Side-chain swaps in a nanobody designed against Streptomyces coelicolor acylphosphatase

The target was acylphosphatase from Streptomyces coelicolor: MSEDVRLVAWVRGQVQGVGFRWFTRARALELGGMSGFALNLGDGRVQVVAEGPRERCEGLLEWLRGDDTPGRVDGVTEIWDTPRGGYEGFAIR

The starting binder was a nanobody (VHH): QLQLVESGGGLVQAGGSMRLSCAASRNIDNFLVGWHRQAPGKQRELVAKIFGDFTYYADSVKGRFTISRDNTKNTVYLQMNSLKVEDTAVYYCAARSPGEPRTYWGQGTQVTVSS

This is the structural model for those sequences.
Amino acid sequence: MSEDVRLVAWVRGQVQGVGFRWFTRARALELGGMSGFALNLGDGRVQVVAEGPRERCEGLLEWLRGDDTPGRVDGVTEIWDTPRGGYEGFAIR
Amino acid sequence: QLQLVESGGGLVQAGGSMRLSCAASRNIDNFLVGWHRQAPGKQRELVAKIFGDFTYYADSVKGRFTISRDNTKNTVYLQMNSLKVEDTAVYYCAARSPGEPRTYWGQGTQVTVSS
């Protein structure tokens, strides 16, 4: 079995109202092989959950930290976990 | 299809000013637009980006460069003030929209800053 993982990332900065969730979804779909979502949190952060091959999730995490996002990322905190399943596609919540 | 054409580059003395333009072949209101530059022998680097009303600048240009857009002309500008020799590079415009998975690049415009 391929080894799928669960990435949960919390993105801090000026990341709401700037298209961040839309571009995160676009990047996730471009990398492929992942499902999950991007969610605006009430405290101004964006939560990104992605399940899929580790290499793809690591690519998404690298993108979240890089310069190609809309807005301004001040930091990303992540955890890695086992997949829970149940996601279809990559949603904006 | 989106085409981007940069213009406004050229030779300028250190301390001078120059404005670059990135003209798009269609509406780019919904695009993240960035200016990147590449000096000889170096990697391409982000200089500034704009999406909606949000702007961002690399530390090396903050306070000297201003990115802006005119949606009626489908054009994004980079106003460069207090130019330094180290700003010498080919400047590229790039645009990306969430509805389109690719990044569109222009062919670049040369900026040369002489001391």

The site comprised a target helix bearing Trp22, Phe23 and Glu30, the stretch from Gln14 to Gly19 before it, and a loop from Asp67 to Gly71 leading into a strand at Arg72. The nanobody's three binding loops, CDR1 to CDR3, all reached target Phe23, with CDR3 lying against the helix and CDR2 extending over both target loops. Residues were numbered sequentially along each chain, not by an antibody scheme.

All structures and effects on binding were computed, and only experiments could confirm them. Each trial applied one or more swaps to the parent sequence, meaning the best design up to that point, and was judged against it.

Trial 1. Binder phenylalanine 54, a CDR2 residue resting against target Gln14, Val18, Gly71 and Arg72, was changed to tyrosine. The swap was predicted to be deleterious and was not kept. The variant could not be placed reliably on the target, so its contacts were unknown. Tyrosine adds only a hydroxyl, which suggested that the surroundings of this ring lacked either room or a hydrogen-bond partner for it.

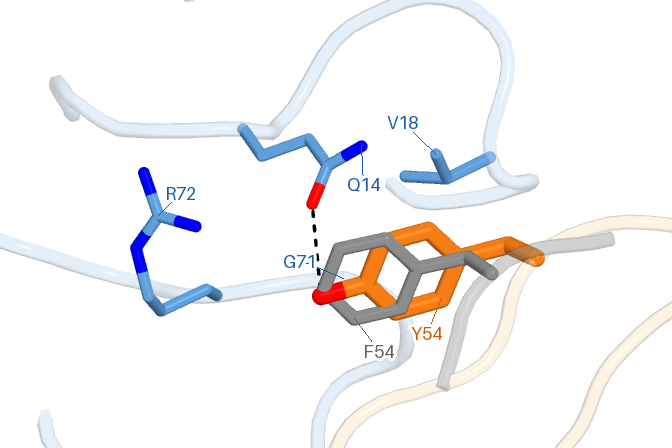
Binder phenylalanine 54 (gray) to tyrosine (orange), with target Gln14, Val18, Gly71 and Arg72 in blue. The close-ups each come from a single predicted structure, whose polar contacts are dashed; the text follows the consensus of the predictions, so the two can differ.

Trial 2. Three binder swaps were combined: aspartate 53 to glutamate in CDR2, and arginine 96 to alanine and serine 97 to aspartate in CDR3. Asp53 had no stable target contact, Arg96 lay against target Phe23 and formed a salt bridge with Glu30, and Ser97 grazed Phe23. The combination was predicted to be deleterious, and the parent sequence stood. No dependable binding geometry emerged. Alanine could not have kept the salt bridge, but its share of the effect was not separable.

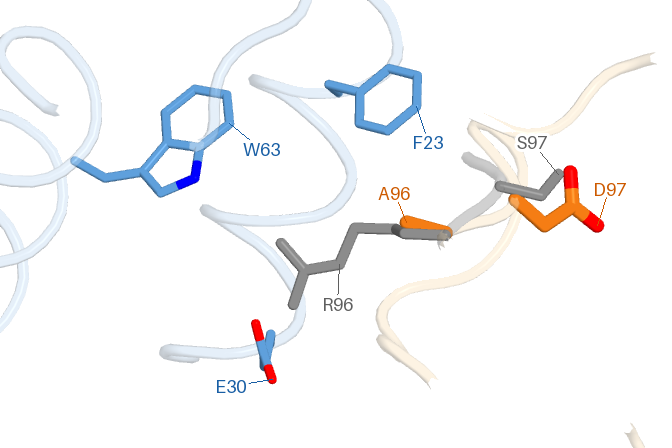
Binder arginine 96 to alanine and serine 97 to aspartate, with target Phe23, Glu30 and Trp63.

Trial 3. Binder serine 97, at the edge of target Phe23, was changed to aspartate on its own. The prediction was deleterious, and the swap was dropped. Its contacts could not be assigned, but a carboxylate may have been costly to strip of water beside an aromatic surface. Losing binder Arg96 was therefore not the only possible explanation for trial 2.

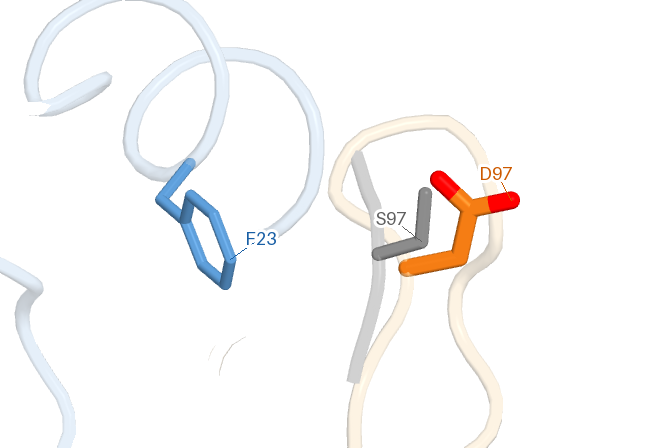
Binder serine 97 to aspartate, with target Phe23.

Trial 4. In CDR3, binder proline 101, which only brushed target Glu30, was changed to leucine. This swap was predicted to be slightly beneficial and entered the parent sequence. Leu101 made fuller contact with target Glu30, probably because its longer side chain could reach the nonpolar stem of the glutamate.

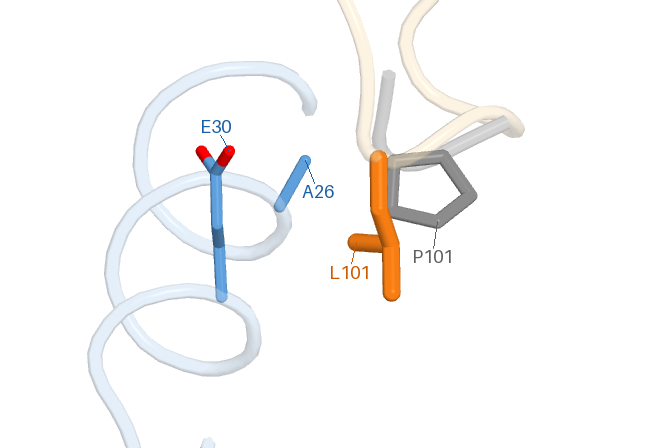
Binder proline 101 to leucine, with target Ala26 and Glu30.

Trial 5. Binder leucine 32 to histidine, in CDR1, was paired with phenylalanine 54 to tyrosine. Leu32 had touched target Phe23 and Pro70, while Phe54 had met target Gln14, Val18 and Gly71. Predicted to be strongly deleterious, the pair was discarded. The arrangement of the complex was uncertain. The setback exceeded that of Tyr54 alone in trial 1, hinting that polar histidine suited the hydrophobic patch poorly, although the parent sequences differed.

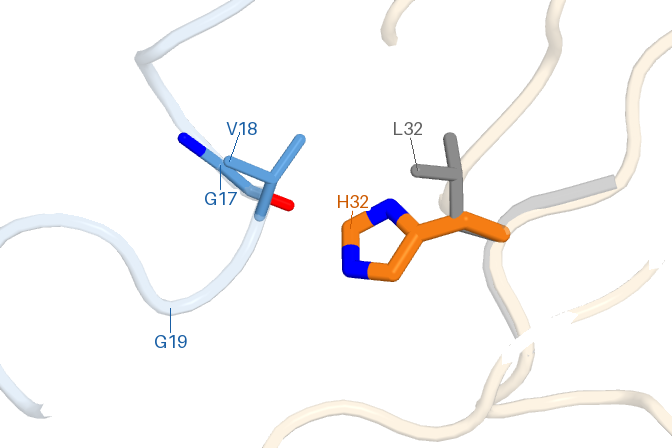
Binder leucine 32 to histidine, with target Gly17, Val18 and Gly19 and the old binder overlaid on the new pose.

Trial 6. The binder received phenylalanine 51 to tyrosine and tyrosine 56 to asparagine in CDR2, plus proline 98 to alanine in CDR3. Phe51 had covered target Val18, Gly19 and Phe23, Tyr56 had leaned on target Arg72, and Pro98 had sat against target Trp22 and Phe23. The set was predicted to be beneficial, and all three swaps were carried forward. Each new residue kept those partners, and Tyr51 also reached target Pro70. Elsewhere, binder Leu32 gained target Thr69, while binder Phe54 lost target Gln14 and Gly71. The binder may have settled differently against the loop around target Pro70, but no single swap could be credited.

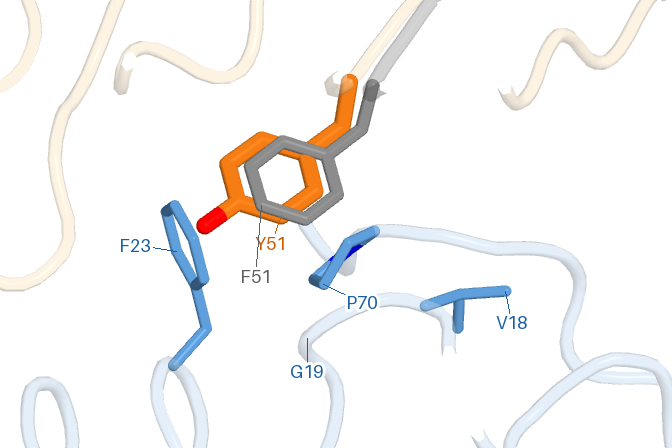
Binder phenylalanine 51 to tyrosine, with target Val18, Gly19, Phe23 and Pro70.

Trial 7. The binder swaps were lysine 49 to glutamine, asparagine 56 to tryptophan and arginine 96 to tyrosine. Lys49, in CDR2, had hydrogen-bonded to the target backbone at Asp67, Thr69 and Gly71. Asn56 had touched target Arg72, and Arg96 had paired with target Glu30 near the like-charged Arg27. Together the swaps were predicted to be strongly deleterious, and none was retained. No trustworthy complex was obtained. A lysine ammonium group can serve several backbone carbonyls at once, which shorter, neutral glutamine would struggle to match, though the other swaps may also have contributed.

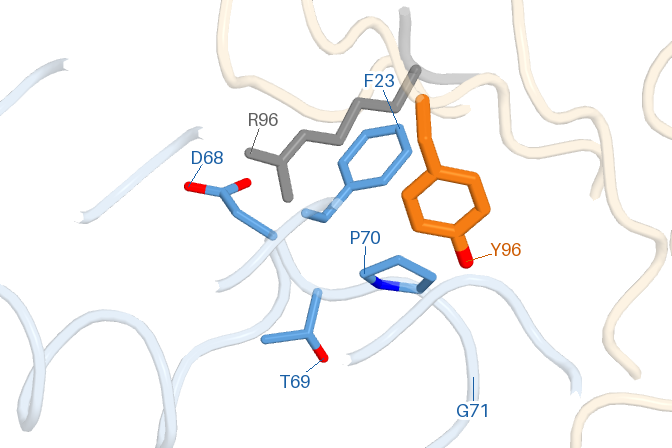
Binder arginine 96 to tyrosine, with target Phe23 and Asp68 through Gly71 and the old binder overlaid on the new pose.

Trial 8. Binder alanine 98, lying against target Trp22 and Phe23, was returned to proline. The predicted effect was neutral, so the parent sequence kept alanine. Proline touched the same two rings, while binder Leu32 lost target Thr69. Either compact side chain appeared adequate here, implying that the gain in trial 6 came mainly from one or both CDR2 swaps.

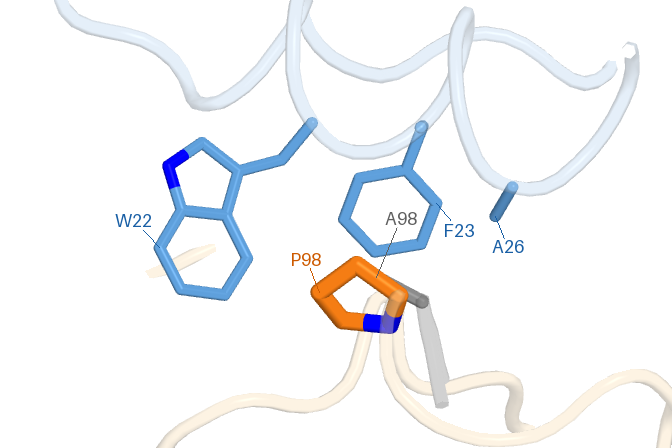
Binder alanine 98 to proline, with target Trp22, Phe23 and Ala26.

Trial 9. Binder alanine 98 to proline was combined with glycine 99 to alanine. Ala98 had contacted target Trp22 and Phe23, whereas its CDR3 neighbor Gly99 had no persistent partner. This pair was predicted to be beneficial and became part of the parent sequence. Pro98 retained both aromatic contacts, and Ala99 made no lasting contact. Comparison with trial 8 pointed to Ala99, at least alongside proline. The contacts did not explain the gain, but replacing a flexible glycine may have steadied the loop.

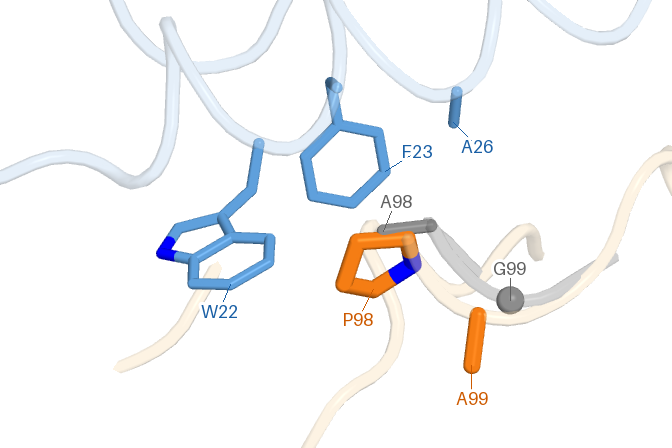
Binder alanine 98 to proline and glycine 99 to alanine, with target Trp22, Phe23 and Ala26.

Trial 10. Binder asparagine 56 to tyrosine, arginine 96 to tyrosine and proline 98 to alanine were tested together. Asn56 had hydrogen-bonded to the backbone of target Gly71 and touched Arg72. Arg96 had engaged target Phe23 and Glu30, and Pro98 had met target Trp22 and Phe23. The variant was predicted to be deleterious and was set aside. Tyr56 kept the Arg72 contact without the backbone bond, and Ala98 kept both rings. Tyr96 lay against target Phe23 and Ala26 and hydrogen-bonded to Glu30. The added packing may not have made up for the lost salt bridge and backbone bond.

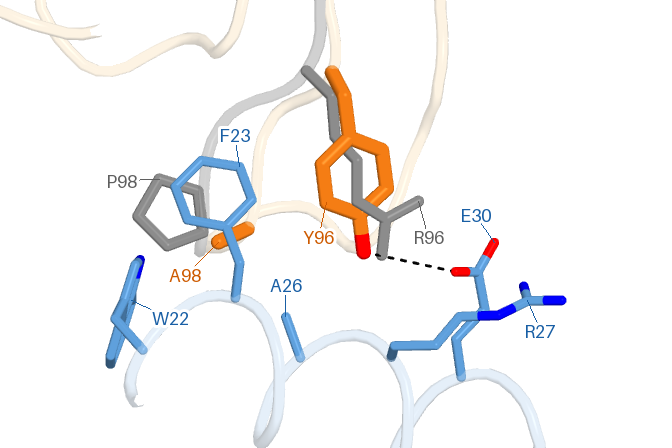
Binder arginine 96 to tyrosine and proline 98 to alanine, with target Trp22, Phe23, Ala26, Arg27 and Glu30.

Trial 11. Three binder residues around target Phe23 were changed: leucine 32 to lysine, tyrosine 51 to methionine and proline 98 to tryptophan. On the target, Leu32 had also touched Pro70, Tyr51 had covered Val18, Gly19 and Pro70, and Pro98 had adjoined Trp22. A strongly deleterious effect was predicted, leaving the parent sequence unchanged. The binder's position was unresolved. Adding a charge, removing a ring and inserting bulk could each have disrupted this hydrophobic cluster.

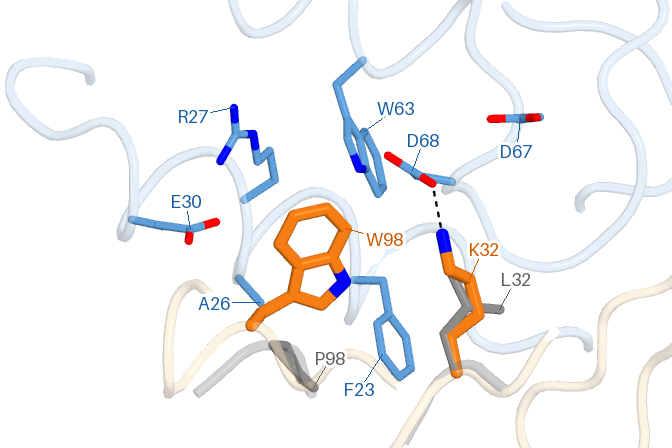
Binder proline 98 to tryptophan and leucine 32 to lysine, with target residues including Phe23, Glu30, Trp63 and Asp67 and the old binder overlaid on the new pose.

Trial 12. Binder asparagine 56 to tyrosine and proline 98 to alanine were made with Arg96 left in place. Asn56 had engaged target Arg72 and the Gly71 backbone, and Pro98 had rested on target Trp22 and Phe23. The two swaps were predicted to be deleterious and were not adopted. Tyr56 touched Arg72 but lacked the hydrogen bond, while Ala98 preserved its partners. Binder Phe54 gained target Gly71, and binder Tyr51 lost target Pro70. Position 56 was the likelier cause, since alanine and proline at 98 had been interchangeable in trial 8, albeit before Ala99 was present.

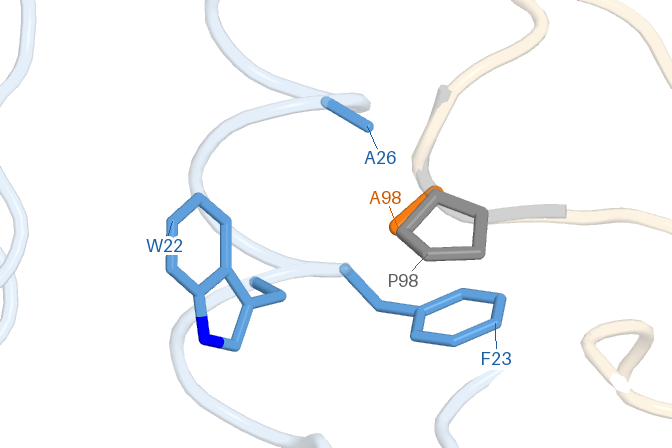
Binder proline 98 to alanine, with target Trp22, Phe23 and Ala26.

Trial 13. Binder leucine 32, nestled against target Phe23 and Pro70, was changed to tryptophan. This single swap was predicted to be strongly deleterious and was rejected. No reliable contacts could be read. The indole was probably too large, and together with the histidine and lysine variants it suggested a position sensitive to both size and polarity.

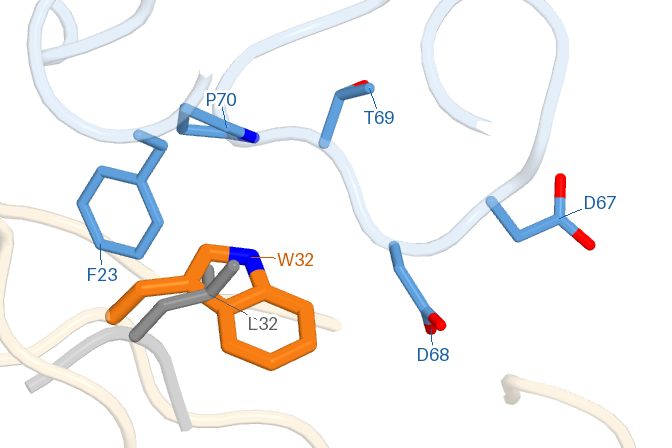
Binder leucine 32 to tryptophan, with target Phe23 and Asp67 through Pro70.

Trial 14. In CDR2, binder threonine 55, in marginal contact with target Gln14, was changed to isoleucine. The swap was predicted to be beneficial and was kept. Ile55 itself had no stable target contact. However, binder Arg96 gained a hydrogen bond to the backbone of target Ala26, binder Leu101 reached target Leu29, and binder Asn56 left target Arg72. The effect was presumably indirect, perhaps through a change in CDR2 shape that reseated the binder.

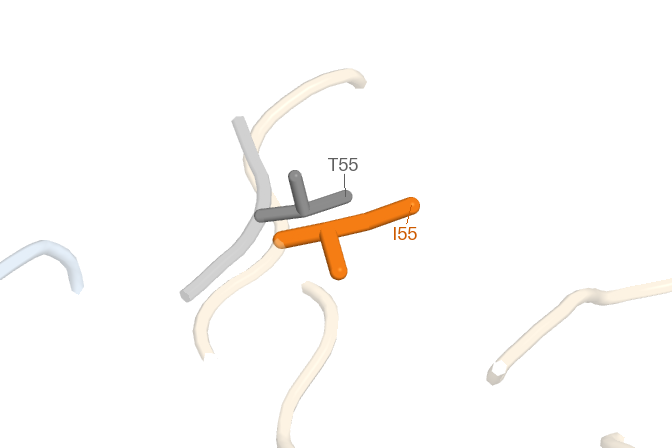
Binder threonine 55 to isoleucine, with no target residue near enough to be drawn.

The best design overall came from trial 14: QLQLVESGGGLVQAGGSMRLSCAASRNIDNFLVGWHRQAPGKQRELVAKIYGDFINYADSVKGRFTISRDNTKNTVYLQMNSLKVEDTAVYYCAARSPAELRTYWGQGTQVTVSS

It differed from the start by phenylalanine 51 to tyrosine, threonine 55 to isoleucine, tyrosine 56 to asparagine, glycine 99 to alanine and proline 101 to leucine. Collectively these swaps were predicted to be strongly beneficial, and the interface was modelled with moderate confidence.

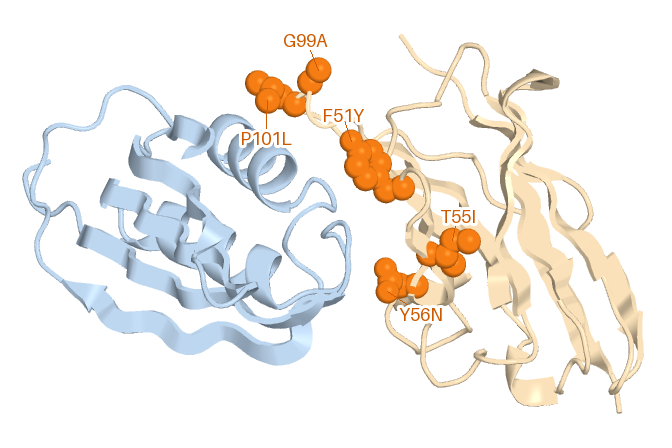
The final complex, with the target in pale blue, the binder in pale orange and side chains that differ from the start as orange spheres.

Overall, the predictions favored a binder that surrounded target Phe23 with closely fitting, largely nonpolar side chains: leucine at 32, an aromatic ring at 51 and compact proline or alanine at 98. Binder Phe54 extended this surface over target Val18, Leu101 met the target helix at Ala26, Leu29 and Glu30, and framework Leu46, never varied, touched target Asp67.

The favored designs also retained Lys49 for the backbone of the target's Asp67 to Gly71 loop and Arg96 for target Glu30, although neither was swapped alone. Small, polar asparagine appeared preferable to an aromatic residue at binder position 56, where it finally hydrogen-bonded to target Gln14. Ile55 and Ala99 were favored despite lacking steady target contacts. The predictions argued against tryptophan at binder position 32, tyrosine at 54 and aspartate at 97, and, less directly, against polar residues at 32, bulk at 98 and the loss of Lys49.